An exposed strand edge bordered by hydrophobic side chains poses a double chemical problem: its backbone offers hydrogen bonds only to precisely placed partners, while the nonpolar surface beside it needs a complementary shape to exclude water. A 69-residue minibinder faced such a site on the bacterial tyrosine-protein kinase PtkA. All structures and binding effects described here were computed from modelled interfaces, not measured.

Target sequence: MRRAVIFDLDGVLVDSFAVMYEAFAVAYKEVVGDGPAPFDEYRRHLGRYFPDIMRIMGLPLEMEEPFVRESYRLASQVPVFDGVPELLTTLRARGFRLAVATGKSGPRARSLLGRLGLLPFFDHVIGSDEVARPKPAPDIVEHALDLLGFSPEQAVMVGDAPTDIASAHGAGVTSAGALWALSETDELLAAEPAVLLNRPADLLALCPSVPGD

Starting binder sequence: PDLDKLSPEELKKLLEEILNSGKSEAEKQRILNEIYRQARKKGKIELIKVMIEFTRKNPQFVVAFRPDD

In silico complex, binder last:
């Protein structure tokens, strides 16, 4: 019987990409200089820990400070996806325990969720800096299960990226692919999610409450 | 039906036939689950996209719900 849901943050709960692009543009201008910021390459790495993205792209790690500063300044502009607050409310009413497992740092993730009023829904929020190996390794999902106190069979992992699906499978957790933020689905589908969700409410079919009354 | 021989267009017609059948909603969902399970195992991405589009138009259904093994 399922008792827990583990969510990715960006592209699942919150539509943070416009804010991340703006924060990246500001950091690029401050540290690298004028000229077109390499948004196309940056986009390919979204979901990863920002210092790792800079290393992959060959950009200065000094971009982190202004990127984080701007991300915090713009946080209130990040939309919550339609249907997410209702999903989280309903899951809690059904007795589910909830965690976030994100590519962001833990402090940034908790701050964003706090500003958007979502933090109280979650029993735990775990960032990539808080585990030994980031997604696609299973470490973050295994850590979430340990903190929540449930076995892998009692949980579902909801993600929009192949790394989420792989992380769930490596931990023995049912994977649900979230489609609502994606313009392209091929990579997610190739990762073979057990379930595909067109909208947040579709998750409720996997999460029945105990018939009570 | 054998998914190896099924085109995306043929799947669209099959899904409409299932939708309009006299089967219960639970029976229809079970059939959808089996189609996804097979399409997933066989890597039939274009058939999976047909199922996604179908469930977007028919929100009472969810695309596939059975872990392999």
């Amino acid at each position: 019987m399922r008792r827990a849901v583990i969510f990715d943050l960006d592209g699942v709960l919150v539509d943070s990409f416009a804010v991340m692009y703006e924060a990246f543009a500001v950091a690029y201008k401050e540290v690298v200089g004028d000229g077109p910021a390499p948004f196309d390459e940056y986009r390919r790495h979204l979901g990863r820990y920002f210092p790792d993205i800079m290393r992959i792209m060959g950009l200065p790690l000094e971009m982190e400070e202004p990127f984080v500063r701007e991300s915090y300044r713009l946080a209130s502009q990040v939309p919550v996806f339609d249907g997410v607050p209702e999903l989280l409310t309903t899951l809690r009413a059904r007795g589910f325990r909830l965690a976030v497992a994100t590519g962001k740092s833990g402090p940034r993730a908790r701050s964003l969720l706090g500003r958007l009023g979502l933090l109280p829904f979650f029993d735990h929020v775990i960032g990539s800096d808080e585990v030994a190996r980031p997604k696609p390794a299973p470490d973050i999902v295994e850590h979430a299960l340990d903190l929540l106190g449930f076995s892998p069979e009692q949980a579902v992992m909801v993600g929009d990226a192949p790394t989420d699906i792989a992380s769930a499978h490596g931990a023995g957790v049912t994977s649900a692919g979230a489609l609502w933020a994606l313009s392209e689905t091929d990579e997610l589908l190739a990762a073979e999610p057990a379930v595909l969700l067109n909208r947040p409410a579709d998750l409720l079919a996997l999460c029945p409450s105990v018939p009570g009354d | 039906p054998d998914l190896d021989k099924l085109s995306p267009e043929e799947l669209k017609k099959l899904l409409e036939e299932i939708l309009n059948s006299g089967k219960s909603e639970a029976e229809k969902q079970r059939i959808l689950n089996e189609i996804y399970r097979q399409a997933r195992k066989k890597g039939k991405i274009e058939l999976i996209k047909v199922m996604i589009e179908f469930t977007r138009k028919n929100p009472q259904f969810v695309v596939a719900f059975r872990p392999d093994d």

The starting binder met the target with helix 2, helix 3 and its C-terminal loop. Each candidate was made from the best design so far, the incumbent, and compared with it.

## Candidate 1: Ile45

With valine in place of Ile45 in helix 3, the binder ended up with worse predicted binding. Isoleucine had rested against target Leu189, whereas valine, one carbon shorter, only grazed that residue and target Asp186. The position probably needed the extra reach to cover the leucine. Ile45 was kept.

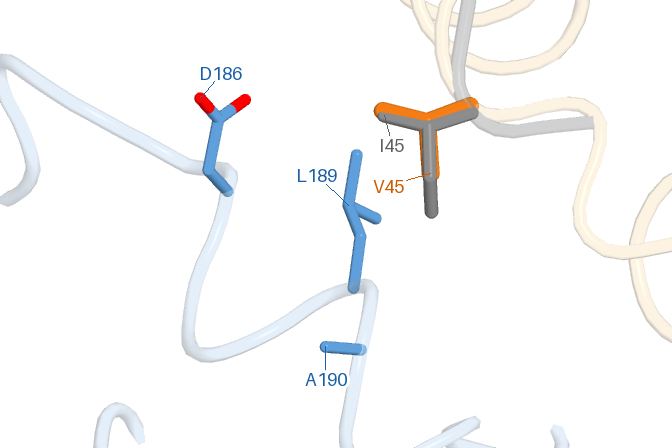
Valine in place of Ile45 near target Asp186, Leu189 and Ala190, with the old side chain gray, the new one orange and target residues blue. Throughout, dashed lines are the polar contacts of just the one model drawn; the text follows the consensus of the predictions, so the two can differ.

## Candidate 2: Ile52 and Ala64

Introduced together, tryptophan in place of Ile52 and leucine in place of Ala64 severely compromised the predicted affinity. Ile52, in helix 3, had nestled among target Leu179, Leu189 and Leu196, while Ala64, in the loop, had lightly brushed target Ala194 and Val195. The candidate could not be placed reliably on the target. An indole may have been too bulky for the leucine cluster, but neither substitution was tested alone, and both were dropped.

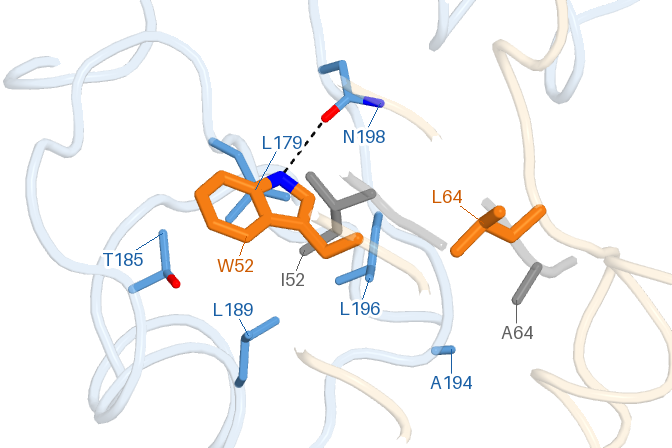
Tryptophan in place of Ile52 and leucine in place of Ala64, with target Leu179, Leu189, Ala194 and Leu196.

## Candidate 3: Lys49 and Arg56

Next came tryptophan in place of Lys49 and asparagine in place of Arg56, both in helix 3. They hurt predicted binding badly. Lys49 had formed a salt bridge with target Asp186, and Arg56 had lain against target Asn198 and hydrogen-bonded to it. No dependable model of the new complex emerged, so the cost could not be assigned to either change. The starting design remained the incumbent.

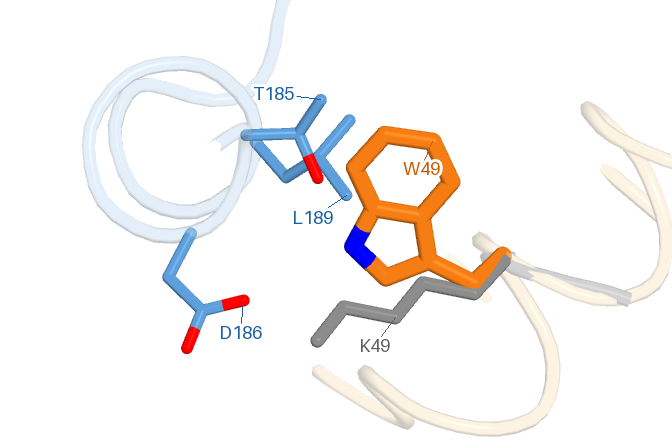
Tryptophan in place of Lys49, with the candidate laid onto the earlier design's pose beside target Thr185, Asp186 and Leu189.

## Candidate 4: Asp69

Asparagine in place of Asp69, the binder's last residue, rendered it stickier toward the target in the prediction. Neither side chain held a lasting contact with the target, so the contacts did not explain the gain. Removing a negative charge may have eased repulsion from a target that is acidic overall. Asn69 was carried forward in the new incumbent.

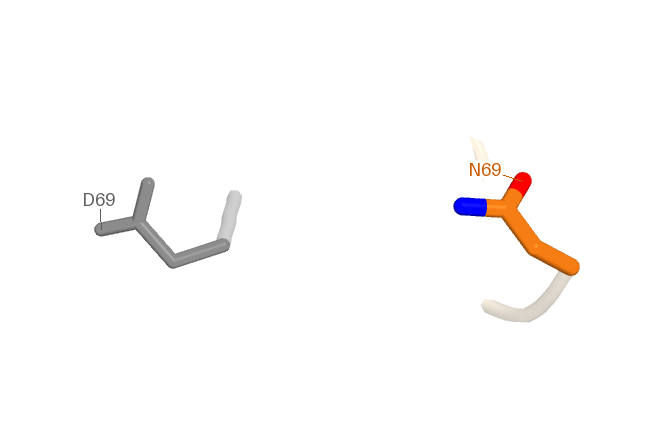
Asparagine in place of Asp69, with the old binder laid onto the new pose and no target residue close enough to be drawn.

## Candidate 5: Tyr36

Phenylalanine in place of Tyr36, in helix 2, was expected from the models to make binding far weaker. Tyrosine had leaned on target Leu196 and hydrogen-bonded to the backbone of target Pro193. Phenylalanine kept the leucine contact but had no hydroxyl for the bond. Elsewhere, binder Val62 gained contact with target Asp202, and binder Ala64 lost contact with target Val195. Since the two rings differ only by the hydroxyl, its bond appeared to be an important anchor. Tyr36 stayed.

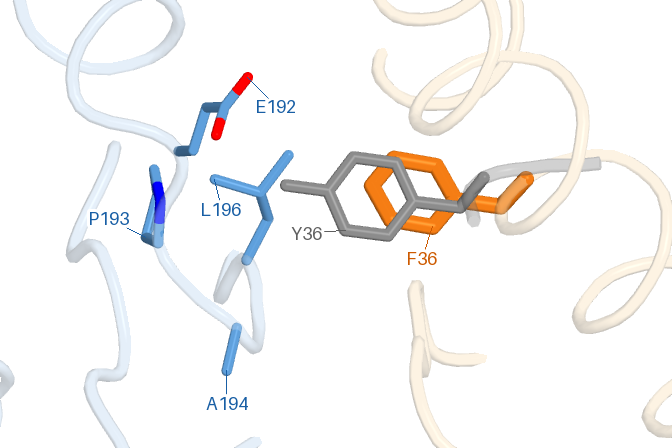
Phenylalanine in place of Tyr36, with target Glu192, Pro193, Ala194 and Leu196.

## Candidate 6: Phe65 and Arg66

With serine in place of Phe65 and isoleucine in place of Arg66, both in the loop, computed binding came out stronger than for the incumbent. Serine preserved the main-chain pairing with target Ala194 and added a side-chain hydrogen bond to that residue's backbone. Isoleucine settled against target Thr174 and Val195, where arginine had found no stable partner. Binder Arg40 lost its bond to the backbone of target Glu192.

The gain could have come from either position, and from removing an old side chain as much as from adding a new one. Both substitutions were carried forward.

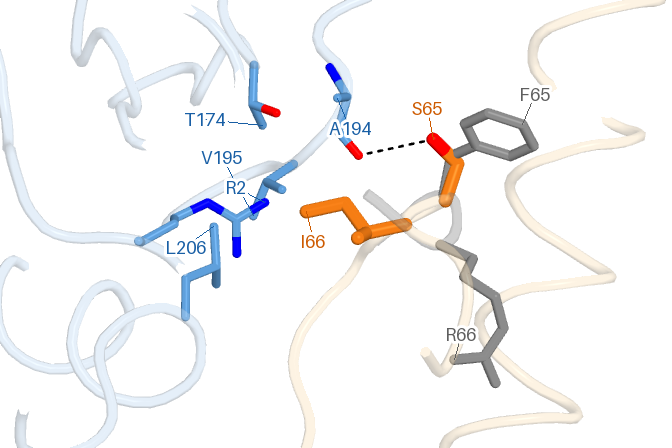
Serine in place of Phe65 and isoleucine in place of Arg66, with target Arg2, Thr174, Ala194 and Val195.

## Candidate 7: Ile52

As for valine in place of Ile52, the binder ended up binding about as well as before in the models. Valine retained the contact with target Leu179 and the main-chain hydrogen bond to target Asn198, but no longer reached target Leu189 or Leu196. A smaller branched hydrophobe seemed sufficient at this point on helix 3. The incumbent kept Ile52.

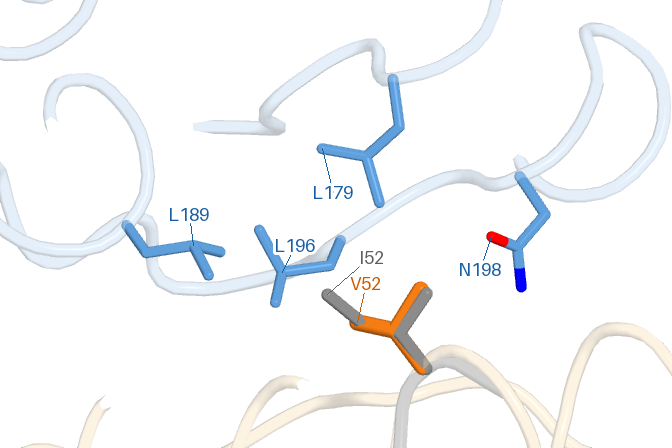
Valine in place of Ile52, with target Leu179, Leu189, Leu196 and Asn198.

## Candidate 8: Ser65

Introduced into the loop, alanine in place of Ser65 conserved the predicted affinity. The hydroxyl's bond to target Ala194 disappeared, as did a bond from the backbone of binder Arg56 to target Arg199, but the main-chain pairing with Ala194 survived. The hydroxyl therefore looked dispensable and was unlikely to explain the gain in candidate 6. Ser65 was retained.

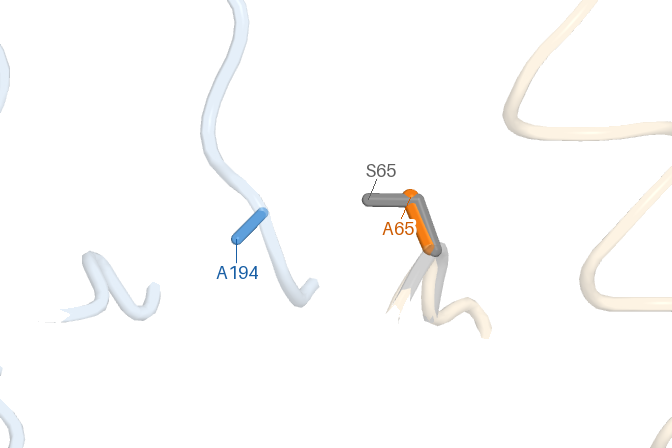
Alanine in place of Ser65, beside target Ala194.

## Candidate 9: Tyr36 and Thr55

This candidate carried tryptophan in place of Tyr36 and arginine in place of Thr55. The pair greatly harmed predicted binding. Tyr36 had engaged target Pro193 and Leu196, and Thr55, in helix 3, had hydrogen-bonded to target Asn198. The new arrangement was too uncertain for its contacts to be read. Tryptophan cannot put a donor where tyrosine holds its hydroxyl, which may have mattered, though the long arginine could also have contributed. Neither was kept.

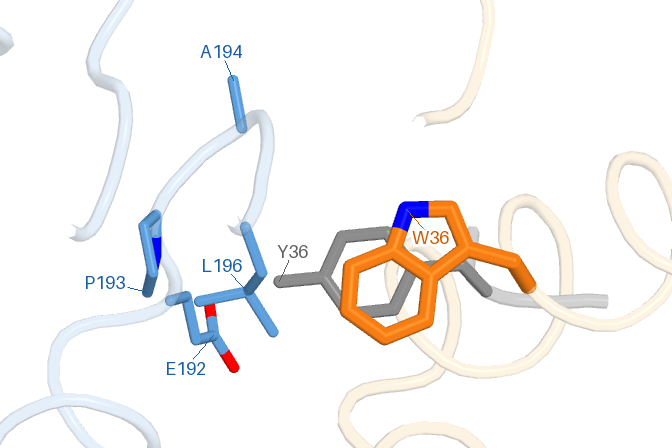
Tryptophan in place of Tyr36, with target Glu192, Pro193, Ala194 and Leu196.

## Candidate 10: Val63

Isoleucine in place of Val63, in the loop, left the modelled binder no more or less sticky toward the target. Both residues paired with the backbone of target Leu196 and packed against that leucine. Binder Arg40 regained its bond to target Glu192, while binder Lys49 and Ala64 lost their packing against target Leu189 and Val195, respectively. The extra carbon apparently fitted without adding anything, and Val63 stayed.

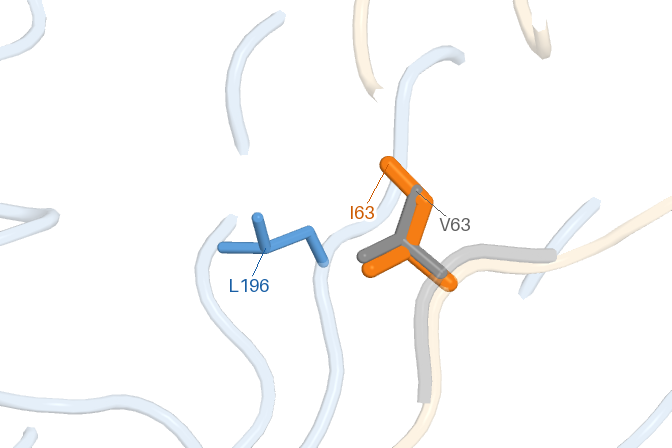
Isoleucine in place of Val63, beside target Leu196.

## Candidate 11: Ile66

Glutamate in place of Ile66 was predicted to make binding neither stronger nor weaker. Isoleucine had covered target Thr174 and Val195, whereas glutamate made no persistent contact. That packing thus seemed to be worth little, and candidate 6 may have benefited more from shedding Phe65 or Arg66. The incumbent was unchanged.

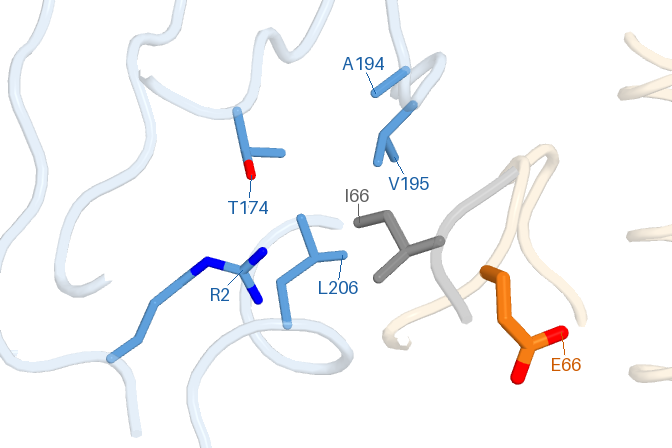
Glutamate in place of Ile66, with target Arg2, Thr174, Val195 and Leu206.

## Candidate 12: Tyr36 and Val62

With leucine in place of Tyr36 and tryptophan in place of Val62, predicted binding came out far weaker than for the incumbent. Val62, in the loop, had only skimmed target Val195, Leu196 and Leu197, and leucine lacked the hydroxyl with which Tyr36 had bonded to target Pro193. Losing that bond was a plausible cause, but the complex had no trustworthy geometry, and crowding by tryptophan could not be excluded. Both substitutions were discarded.

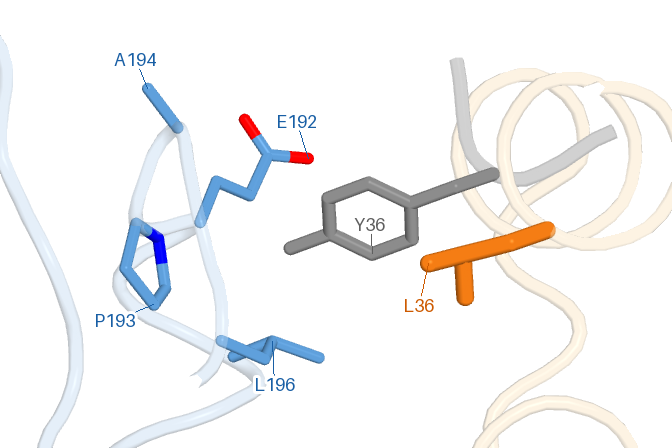
Leucine in place of Tyr36, with target Glu192, Pro193, Ala194 and Leu196.

## Candidate 13: Asp68

Given leucine in place of Asp68, near its C-terminus, the binder ended up with better predicted binding. Aspartate had lacked a consistent partner. Leucine lay against target Ala205 and Leu206, and its backbone hydrogen-bonded to target Arg2. Burying a carboxylate is costly, so a hydrophobic side chain probably suited this nonpolar patch of helix better. Leu68 joined the incumbent.

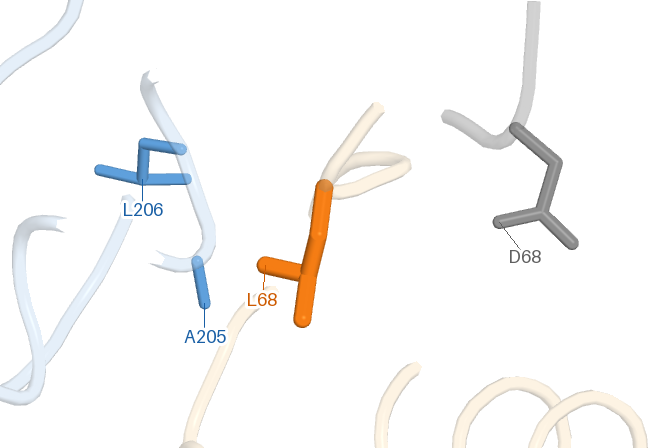
Leucine in place of Asp68, with the old binder laid onto the new pose beside target Ala205 and Leu206.

## Candidate 14: Ala64 and Ser65

Introduced into the loop, tryptophans in place of both Ala64 and Ser65 sharply reduced the computed affinity. Trp64 kept alanine's contact with target Val195 and also reached target Leu206. Trp65 touched target Ala194 but lost serine's hydrogen bonding to it, including the main-chain pairing.

Binder Arg40 and Val62 gained contacts, while helix 3 lost backbone bonds to target Asn198 and Arg199, along with the packing of binder Lys49 against target Leu189. The large rings, singly or together, may have pried the loop out of alignment with the target. Neither was carried forward.

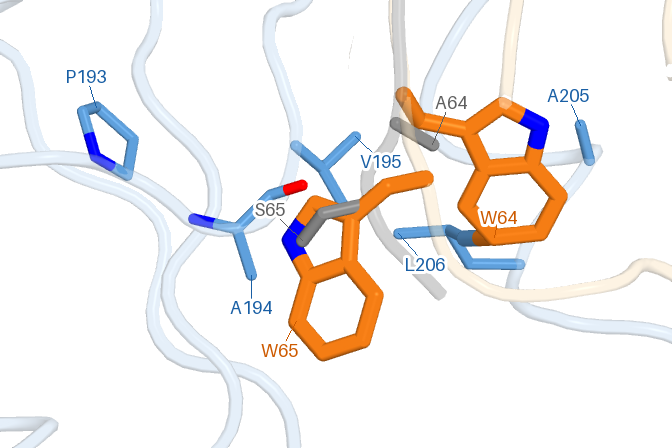
Tryptophans in place of Ala64 and Ser65, with target Pro193, Ala194, Val195 and Leu206.

## Candidate 15: Leu68

Here the substitution was methionine in place of Leu68. It made no clear difference to predicted binding. Methionine also covered target Ala205 and Leu206. The backbone bond to target Arg2 was lost, and binder Ile66 gained contact with target Leu206. This suggested that nonpolar coverage of the patch mattered more than the Arg2 bond. Leu68 remained.

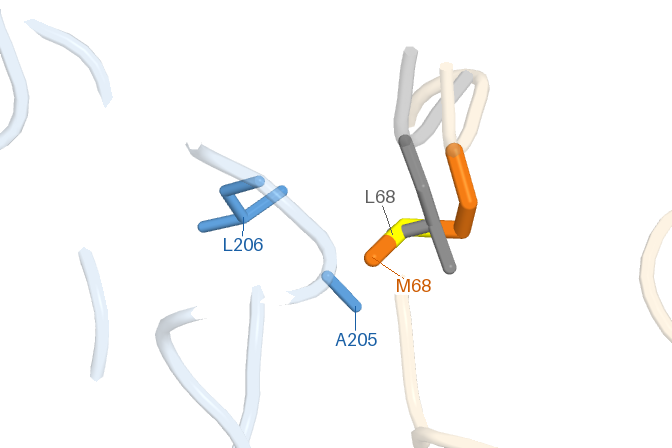
Methionine in place of Leu68, beside target Ala205 and Leu206.

## Candidate 16: Tyr36

Valine in place of Tyr36 rendered the binder far less sticky toward the target, as modelled. Valine maintained neither the bond to target Pro193 nor the contact with target Leu196. Binder Val63 and Ser65 also lost their main-chain pairing with the target, and binder Ile52 left Leu196. New contacts from binder Thr55, Val62 and Leu68 did not compensate. The tyrosine appeared to help hold the wider interface in register, and it was kept.

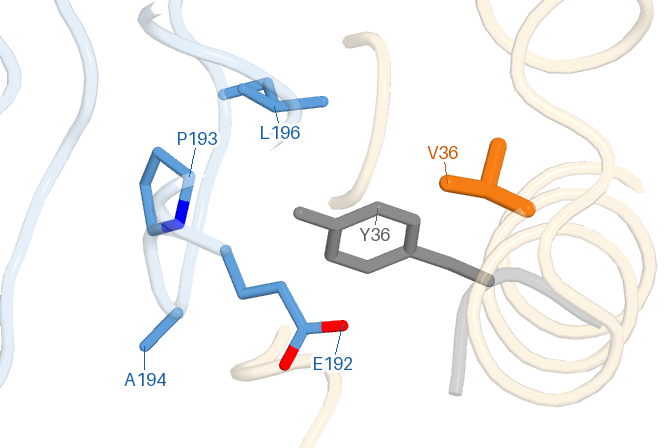
Valine in place of Tyr36, with target Glu192, Pro193, Ala194 and Leu196.

## Candidate 17: Lys49

There was reason to expect that alanine in place of Lys49 left binding about the same. Lysine had formed a salt bridge with target Asp186 and rested on target Leu189, and alanine did neither. Surface salt bridges often yield little because water competes for both charges, which may have applied here. Loss of this bridge alone was therefore unlikely to explain candidate 3. The incumbent kept Lys49.

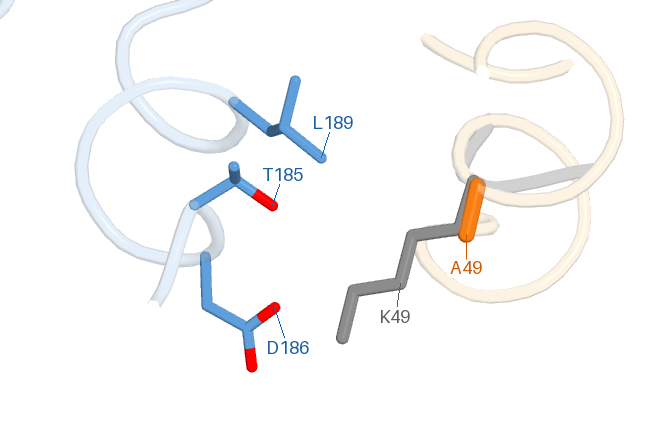
Alanine in place of Lys49, with target Thr185, Asp186 and Leu189.

## What the predictions favored

The best design was candidate 13, which differed from the start by Ser65, Ile66, Leu68 and Asn69. It was predicted to bind far better than the starting design, and its interface was modelled with confidence.

Final binder sequence: PDLDKLSPEELKKLLEEILNSGKSEAEKQRILNEIYRQARKKGKIELIKVMIEFTRKNPQFVVASIPLN

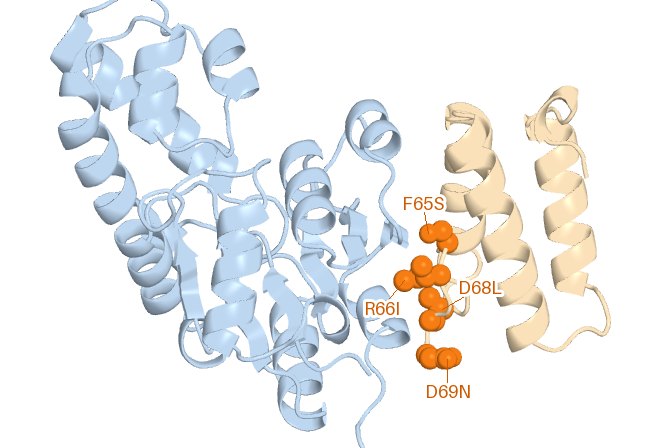
The whole final complex, with the target pale blue, the binder pale orange and the side chains that differ from the start as orange spheres.

Above all, the predictions favored tyrosine at binder position 36, with its ring on target Leu196 and its hydroxyl bonded to the backbone of target Pro193. On helix 3 they favored aliphatic side chains over the target's leucines: position 45 preferred isoleucine to valine, while position 52 accepted either. Binder Arg40, Ile48, Thr55 and Arg56 also lined the interface but were never varied alone.

In the binder's loop, the favored designs paired their backbone with target Leu196 and Ala194, using valine or isoleucine at position 63 and a small serine or alanine at 65. The tail fared better without its aspartates, with leucine or methionine at 68 over target Ala205 and Leu206, and asparagine at 69. The salt bridge at binder position 49 and the packing at 66 appeared optional.

The predictions argued against replacing Tyr36, even with phenylalanine, and against shortening Ile45. They also counselled caution with bulk at this interface, since every candidate that introduced tryptophan fared far worse, although each of those changed two positions at once.